The target is a flavin reductase like domain-containing protein from Burkholderiales.

Target sequence: MNQRPPGLKEAMRNVPSTVALVTSRDEEGRPHGMAASAVISVSVEPPSMLLSVNRTAGLHPVVQASGKLCINFLAQQQEHLLLPFSRSELRAQRFMSHDWQDTAPEAARLPWLPHARAVVFGAVDQAVPYGTHTLFIVRVHEVILPEQDAAAHAPLVWLGGRSACLAPQPL

Starting binder: SIEERLLAAYDYLVNVYGFSDEDADEENERQALIQAAISGNDPDDAEEALKPFRTVRKLMKEYGIKV

Modelled complex:
Amino acid sequence: MNQRPPGLKEAMRNVPSTVALVTSRDEEGRPHGMAASAVISVSVEPPSMLLSVNRTAGLHPVVQASGKLCINFLAQQQEHLLLPFSRSELRAQRFMSHDWQDTAPEAARLPWLPHARAVVFGAVDQAVPYGTHTLFIVRVHEVILPEQDAAAHAPLVWLGGRSACLAPQPL
Amino acid sequence: SIEERLLAAYDYLVNVYGFSDEDADEENERQALIQAAISGNDPDDAEEALKPFRTVRKLMKEYGIKV
Repeated sequence: MNQRPPGLKEAMRNVPSTVALVTSRDEEGRPHGMAASAVISVSVEPPSMLLSVNRTAGLHPVVQASGKLCINFLAQQQEHLLLPFSRSELRAQRFMSHDWQDTAPEAARLPWLPHARAVVFGAVDQAVPYGTHTLFIVRVHEVILPEQDAAAHAPLVWLGGRSACLAPQPL
Repeated sequence: SIEERLLAAYDYLVNVYGFSDEDADEENERQALIQAAISGNDPDDAEEALKPFRTVRKLMKEYGIKV
């Protein structure tokens, strides 16, 4: 049969999305992270986010155990930070970029990116298993935005399996 | 049938890792792995899945199976 309906992932490749790097720490304080696009806000009261994480992802058991995560929504110039999270041989390099803050095991915060479009720290309120994934509902307790005295950084947009540029906004 | 098995394997790999036909080309490996990571897959799992994905697409083309 040469005619079949498109699947969900094919549909999602046609939908522009933001890209985030999500971080947490294991029991030894070691930083962990993953790339993600299945991140959305949920409630205003309490302020909350939803994150969908594959149960096979390395970050999944770390977030399950720690109950904490940081969501870094990337700016366009930060695309290069994705590659170390997409290749196993680059695991040791994931947090070596000077872009990351608080990577040491004793740091008070989870690793975060001060130049991201938005940084959201939260605690897992509910973890809902669903099919291949767990839906983490996260209560937000800290938000950091980029410095406003510099030129605004365009968000990283993902479309068709690659980064995409937003057209300049009028005025 | 072999066609049914190839289509089932293709469907699984696309739906789990987010690969597209272009990702079967070795020169698109970097983008394929980044896409799989954004889709929430572990790098080891995605890296191991690319070889069978390329094989499945090669066989589909040889059998004239289109998607």

Every structure and binding effect here is a computer prediction, with nothing measured at the bench.

The first mutant is L33E, in the binder's second helix, where the leucine rests against target R87. Applied to the starting design, the edit yields a predicted looser binder, so that design remains the template, the best so far and the base for the next mutant. The complex cannot be modelled reliably. A glutamate near an arginine looks attractive, but the leucine's nonpolar contact may be worth more here.

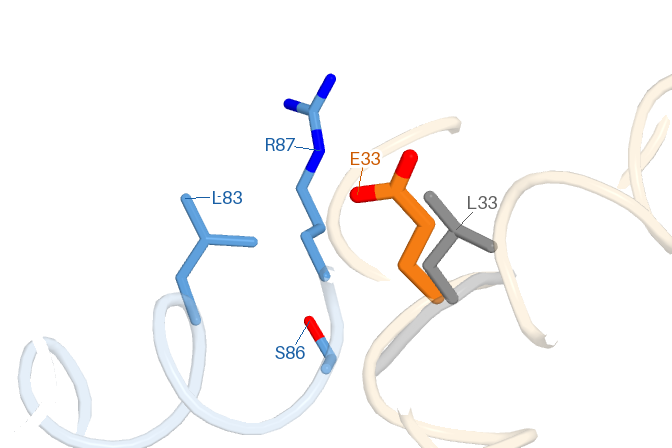
Binder edit L33E near target L83, S86 and R87, with the old side chain in gray, the new one in orange and target residues in blue. Throughout, dashed lines are the polar contacts of just the one model drawn; the text goes by what most predictions agree on, which may be fewer bonds.

The next mutant pairs L33M with D42M, replacing that same leucine and a loop aspartate that only grazes target T56, A57 and G58. For this variant, the interface is predicted to bind worse. There is no trustworthy structure to inspect, and either edit could be responsible.

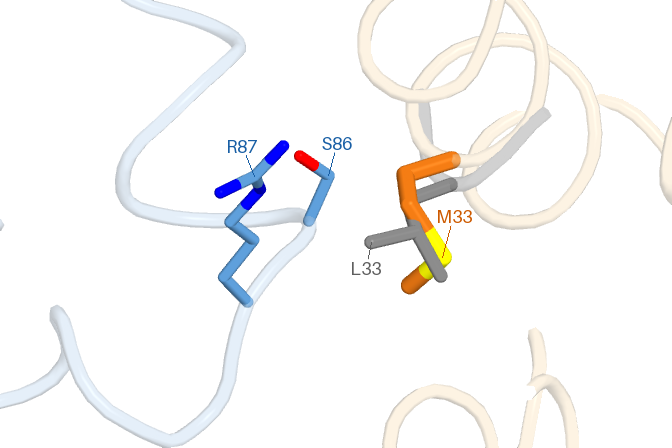
Binder edit L33M beside target S86 and R87.

D23L replaces a binder loop aspartate that just brushes target R13. Built from the template, this mutant is predicted to be much the weaker binder. Its placement on the target is uncertain. Losing a negative charge near an arginine may matter, but so faint a contact hardly explains so large a drop.

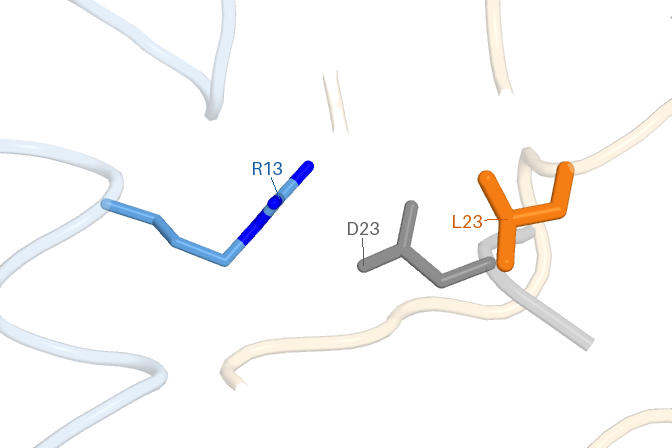
Binder edit D23L beside target R13.

A37G removes the methyl group with which the binder's second helix meets target S86. The edit yields a far looser binder in the prediction. Again no dependable complex emerges. Glycine both gives up that contact and makes a helix more flexible, and either could contribute.

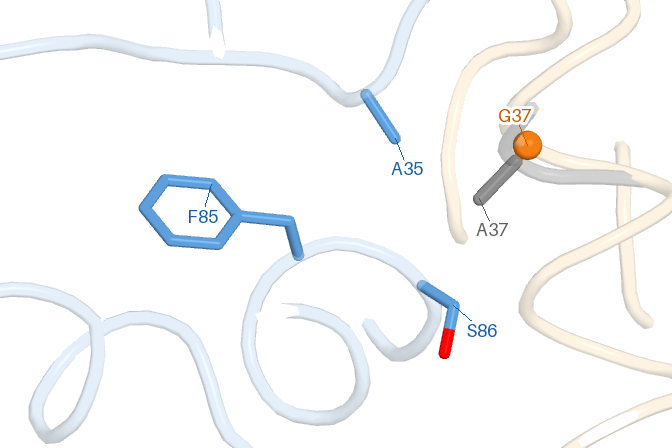
Binder edit A37G near target A35, F85 and S86.

R30D reverses a charge in the second helix, where the arginine lies against target L83. For this variant, the interface is predicted to bind far better, and it becomes the template. D30 keeps the L83 contact and adds a salt bridge to target R87. Binder E29, already paired with R87, now also nestles against it, while binder I38 loses some packing with target S37. The likely gain is electrostatic: a positive side chain near R87 has given way to a complementary negative one.

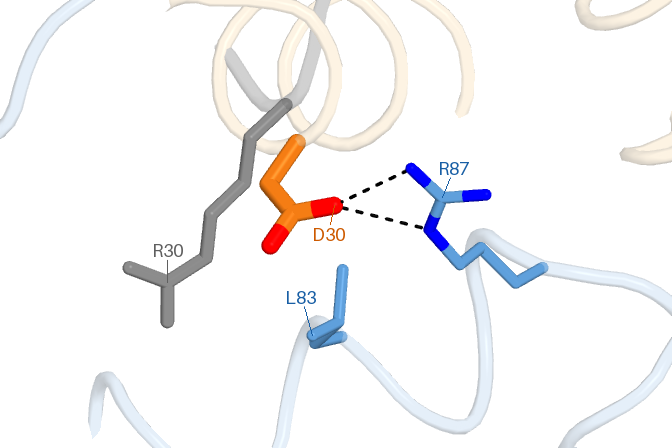
Binder edit R30D with target L83 and R87.

D30Y puts an aromatic ring in place of the aspartate that touches target L83 and pairs with R87. Against the template carrying R30D, it is the weaker binder as modelled. Y30 still touches L83 and hydrogen bonds to target E79, but the salt bridge is gone, as is a hydrogen bond from binder Q31 to the backbone of target G161. The new contacts, including a salt bridge from binder D23 to target R13, apparently do not cover the loss.

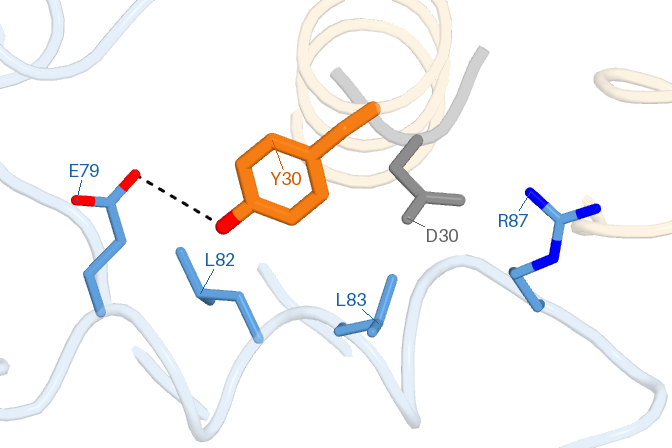
Binder edit D30Y among target E79, L82, L83 and R87.

P43A changes a proline in the binder's third helix that sits against target S86, R87 and S88. It yields a predicted tighter binder and joins R30D in the template. Alanine touches the same stretch, and its neighbours gain contacts: binder L33 reaches target S86, and binder D42 meets target A57 and hydrogen bonds to the backbone of G58. Removing the rigid proline ring probably lets this region settle closer.

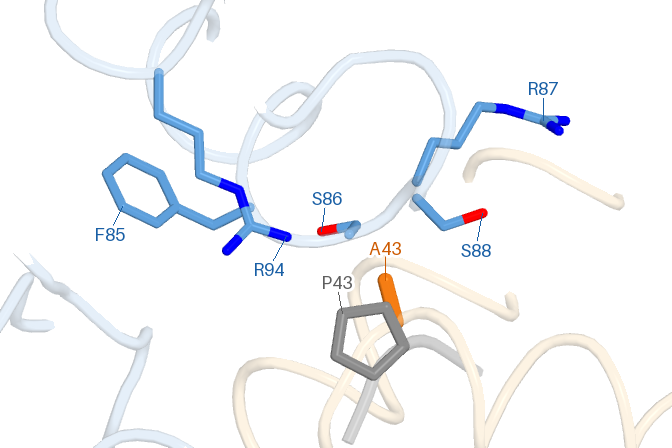
Binder edit P43A near target F85, S86, R87, S88 and R94.

D30Y now returns with A43 in place, again replacing the aspartate that contacts target L83 and R87. This time the interface is predicted to bind far worse than the template's. The tyrosine once more finds target E79 and L83 at the cost of the R87 salt bridge and binder Q31's bond to target G161. Binder L33 also loses its recent contact with target S86. Both backgrounds point to the value of the negative charge at position 30.

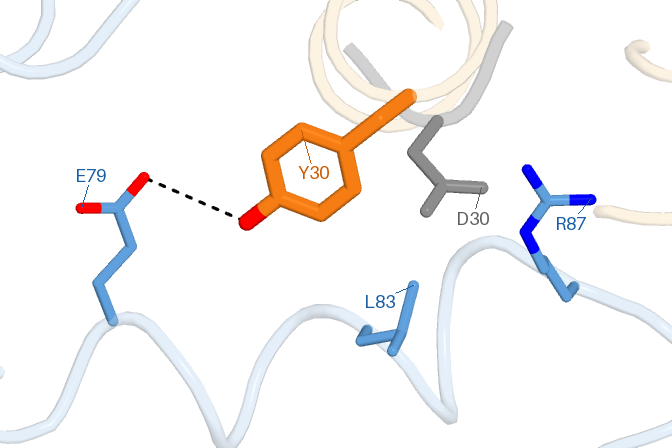
Binder edit D30Y with target E79, L83 and R87.

Q31E alters a second-helix glutamine that leans on target W158 and R162 and hydrogen bonds to the backbone of G161. Made from the template, this mutant is expected to be the weaker binder. E31 retains only the R162 contact, without forming a salt bridge. Glutamine's amide can donate a hydrogen bond to a backbone carbonyl and a carboxylate cannot, which may be the difference.

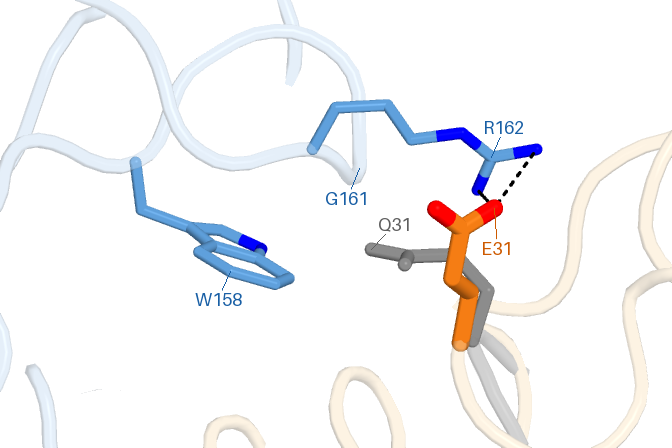
Binder edit Q31E beside target W158, G161 and R162.

Q31L and A37Y come together, replacing that glutamine and the alanine against target S86. The pair yields a much looser binder by prediction. L31 keeps only target R162, whereas Y37 spreads over target M34, A35, F85 and S86. New contacts appear with target K9 and R13, but those that binder L33 and D42 gained with P43A disappear. The tyrosine may be wedging the surfaces apart, although the lost G161 hydrogen bond could equally be to blame.

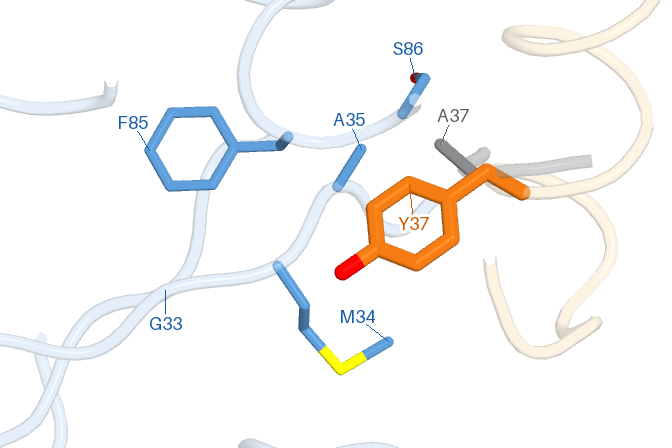
Binder edit A37Y among target G33, M34, A35, F85 and S86.

E3T sits early in the binder's first helix, where the glutamate touches and hydrogen bonds to target N2. For this variant, the modelled interface binds about the same, and the template stays. T3 has no lasting contact with the target. The bond to N2 seems to be worth little, perhaps because chain ends tend to be mobile.

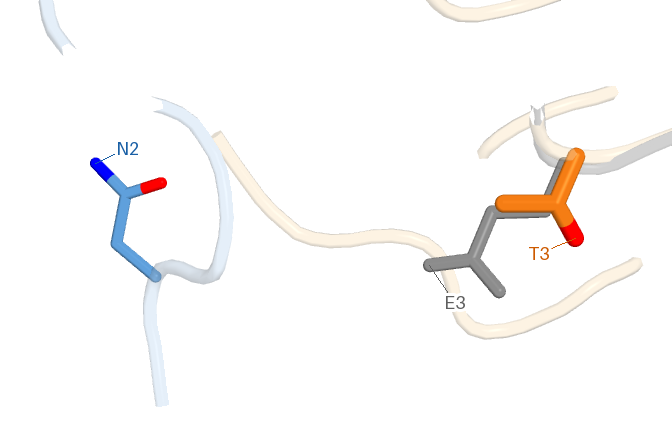
Binder edit E3T beside target N2.

A43M and E47R both fall in the third helix. The alanine lies along target S86, R87 and S88, while the glutamate touches R87, hydrogen bonds to the side chain and backbone of S88, and sits near the like-charged E89. This double mutant is predicted to be far weaker than the template. It gives no reliable bound structure. Crowding at 43 and lost hydrogen bonds at 47 are both plausible, and cannot be separated here.

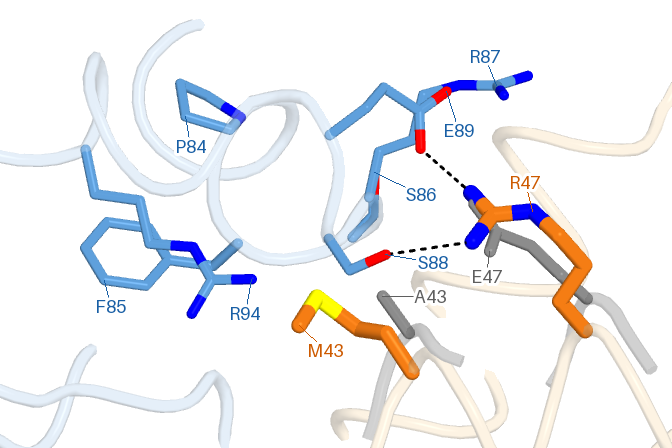
Binder edits A43M and E47R along target P84 to E89, with R94 also shown.

E47N changes that glutamate alone, swapping target S88's hydrogen-bond partner for a shorter, neutral amide. It yields a far looser binder in the calculation. N47 only skims target S86, R87 and E89, and binder Q31, D42 and A43 lose contacts too. Asparagine probably cannot reach S88 properly, and any relief from repulsion by E89 does not appear to compensate.

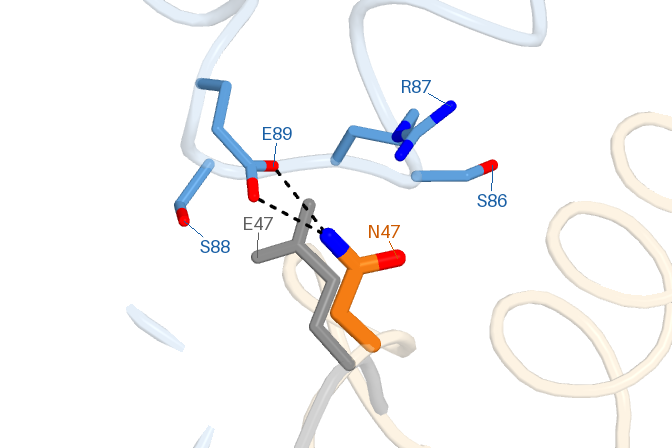
Binder edit E47N near target S86, R87, S88 and E89.

E3G removes the side chain that hydrogen bonds to target N2 altogether. The interface of this variant is predicted to bind much as before, so the template is unchanged. Like threonine, glycine makes no persistent contact, which strengthens the case that this one is dispensable.

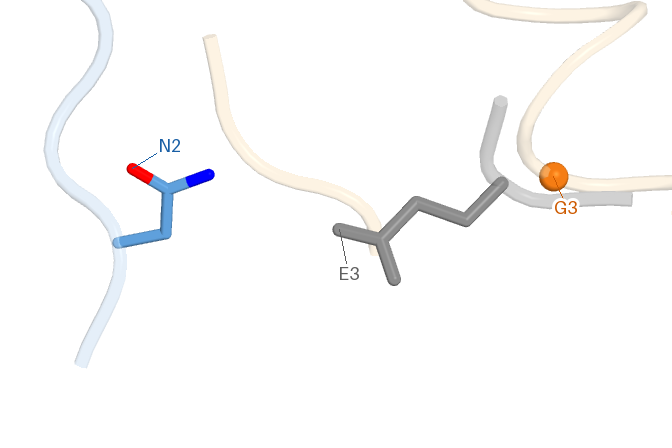
Binder edit E3G beside target N2.

I34L swaps isomers in the second helix, where the isoleucine fits against target L82, L83 and W158. Compared with the template, it is the weaker binder in the prediction. Leucine keeps L82 and W158 but loses L83. Binder D30 also slips off L83, and binder L33 off target S86. This hydrophobic patch seems sensitive to shape, with isoleucine's branch close to the backbone giving the better fit.

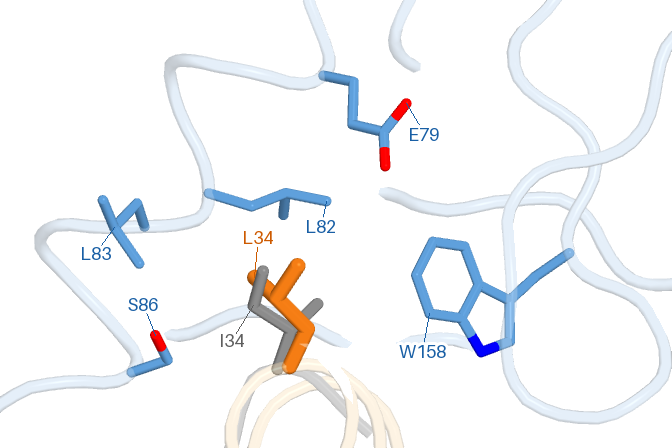
Binder edit I34L among target E79, L82, L83, S86 and W158.

E3M and P52E replace the glutamate that touches target N2 and a third-helix proline that has no regular contact with the target. Together they yield a predicted tighter binder, and both enter the template. Neither new side chain holds a steady contact, so the interface does not explain the gain. Replacing a proline within a helix could stabilize the binder, and methionine also suits helices, but neither edit is tested alone.

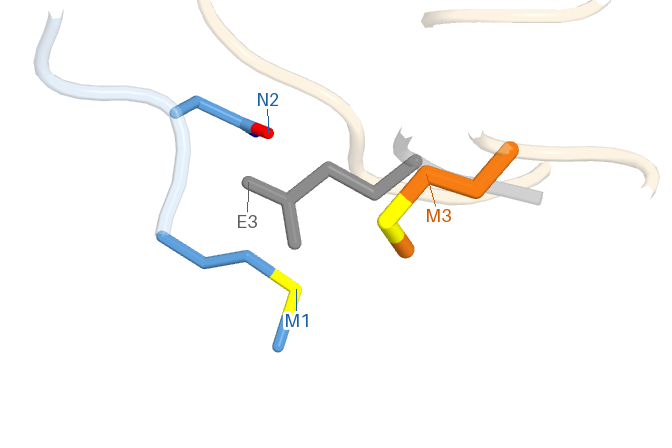
Binder edit E3M near target M1 and N2.

A43R puts a long, positive side chain where alanine meets target S86, R87 and S88. For this variant, the interface is expected to bind far worse. R43 loses that stretch and makes only glancing contact with target M34, G58 and F85. Binder D42 loses its hydrogen bond to target G58 and binder E47 its packing with target S88, despite some added contacts along the first helix. Arginine is probably too large here, and its charge may sit poorly near target R87.

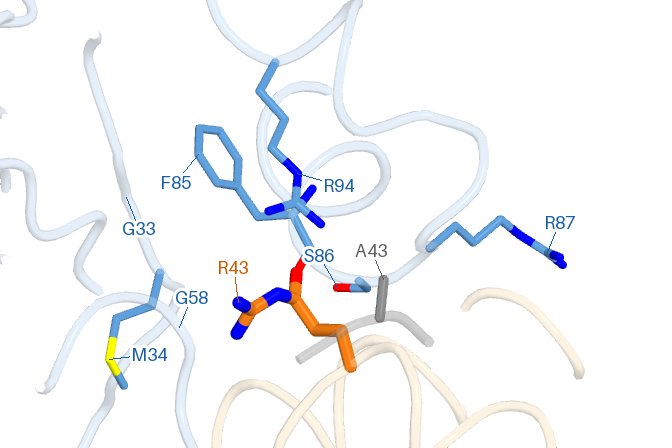
Binder edit A43R among target G33, M34, G58, F85, S86, R87 and R94.

E47A trims away the carboxylate that hydrogen bonds to the side chain and backbone of target S88. Built from the template, this mutant is predicted to be the weaker binder. A47 no longer engages the target consistently, and binder D42 lets go of target A57 and G58. As with asparagine, losing the hold on S88 seems to loosen the neighbouring loop as well.

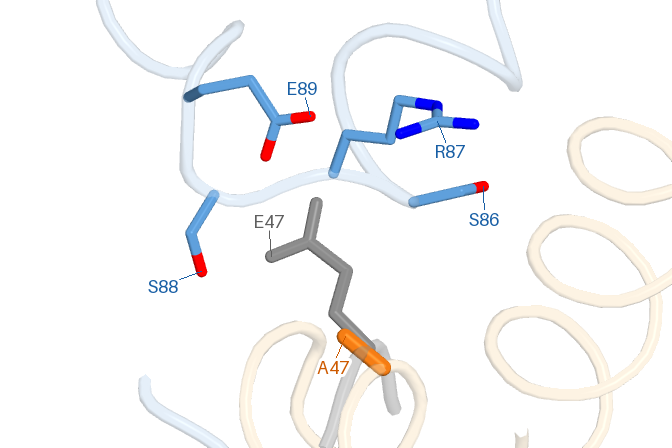
Binder edit E47A near target S86, R87, S88 and E89.

The best design overall carries E3M, R30D, P43A and P52E. It is predicted to bind far better than the starting design, and its interface is modelled with confidence.

Final binder: SIMERLLAAYDYLVNVYGFSDEDADEENEDQALIQAAISGNDADDAEEALKEFRTVRKLMKEYGIKV

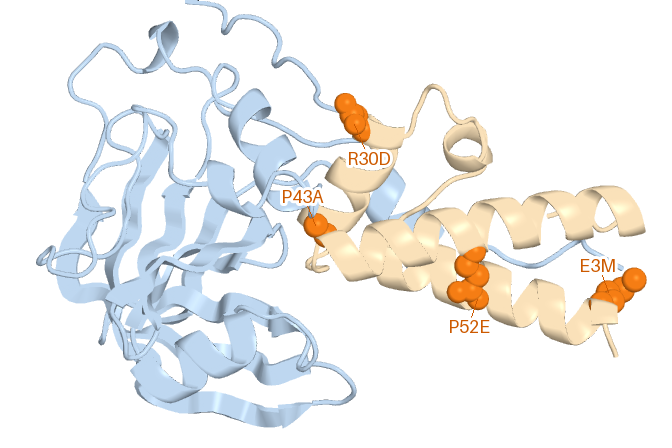
The whole final complex, with the target in pale blue, the binder in pale orange and the side chains that differ from the start as orange spheres.

The predictions favor a binder that fits closely around target S86, R87 and S88. R87 wants acidic partners at binder 29 and 30, with leucine alongside at 33. S88 is best served by glutamate at 47, even with target E89 nearby. Binder 37 and 43 favor alanine, and with A43 the neighbouring D42 reaches target A57 and G58. The hydrophobic surface of target L82, L83 and W158 prefers isoleucine at 34, and the backbone of target G161 suits glutamine at 31.

Other contacts in the final model are untested by any edit. Binder Q35 hydrogen bonds to target W158, and binder I38 touches V19 and W158 and makes a backbone hydrogen bond with S37. Binder D11 forms salt bridges with target R4 and K9, and binder G18 makes a backbone hydrogen bond to target R13.

The predictions argue against arginine or tyrosine at binder 30, glutamate at 31 or 33, leucine at 23 or 34, glycine at 37, proline or arginine at 43, and shorter neutral side chains at 47. Position 3 appears tolerant, so the care belongs where the second and third helices meet the target.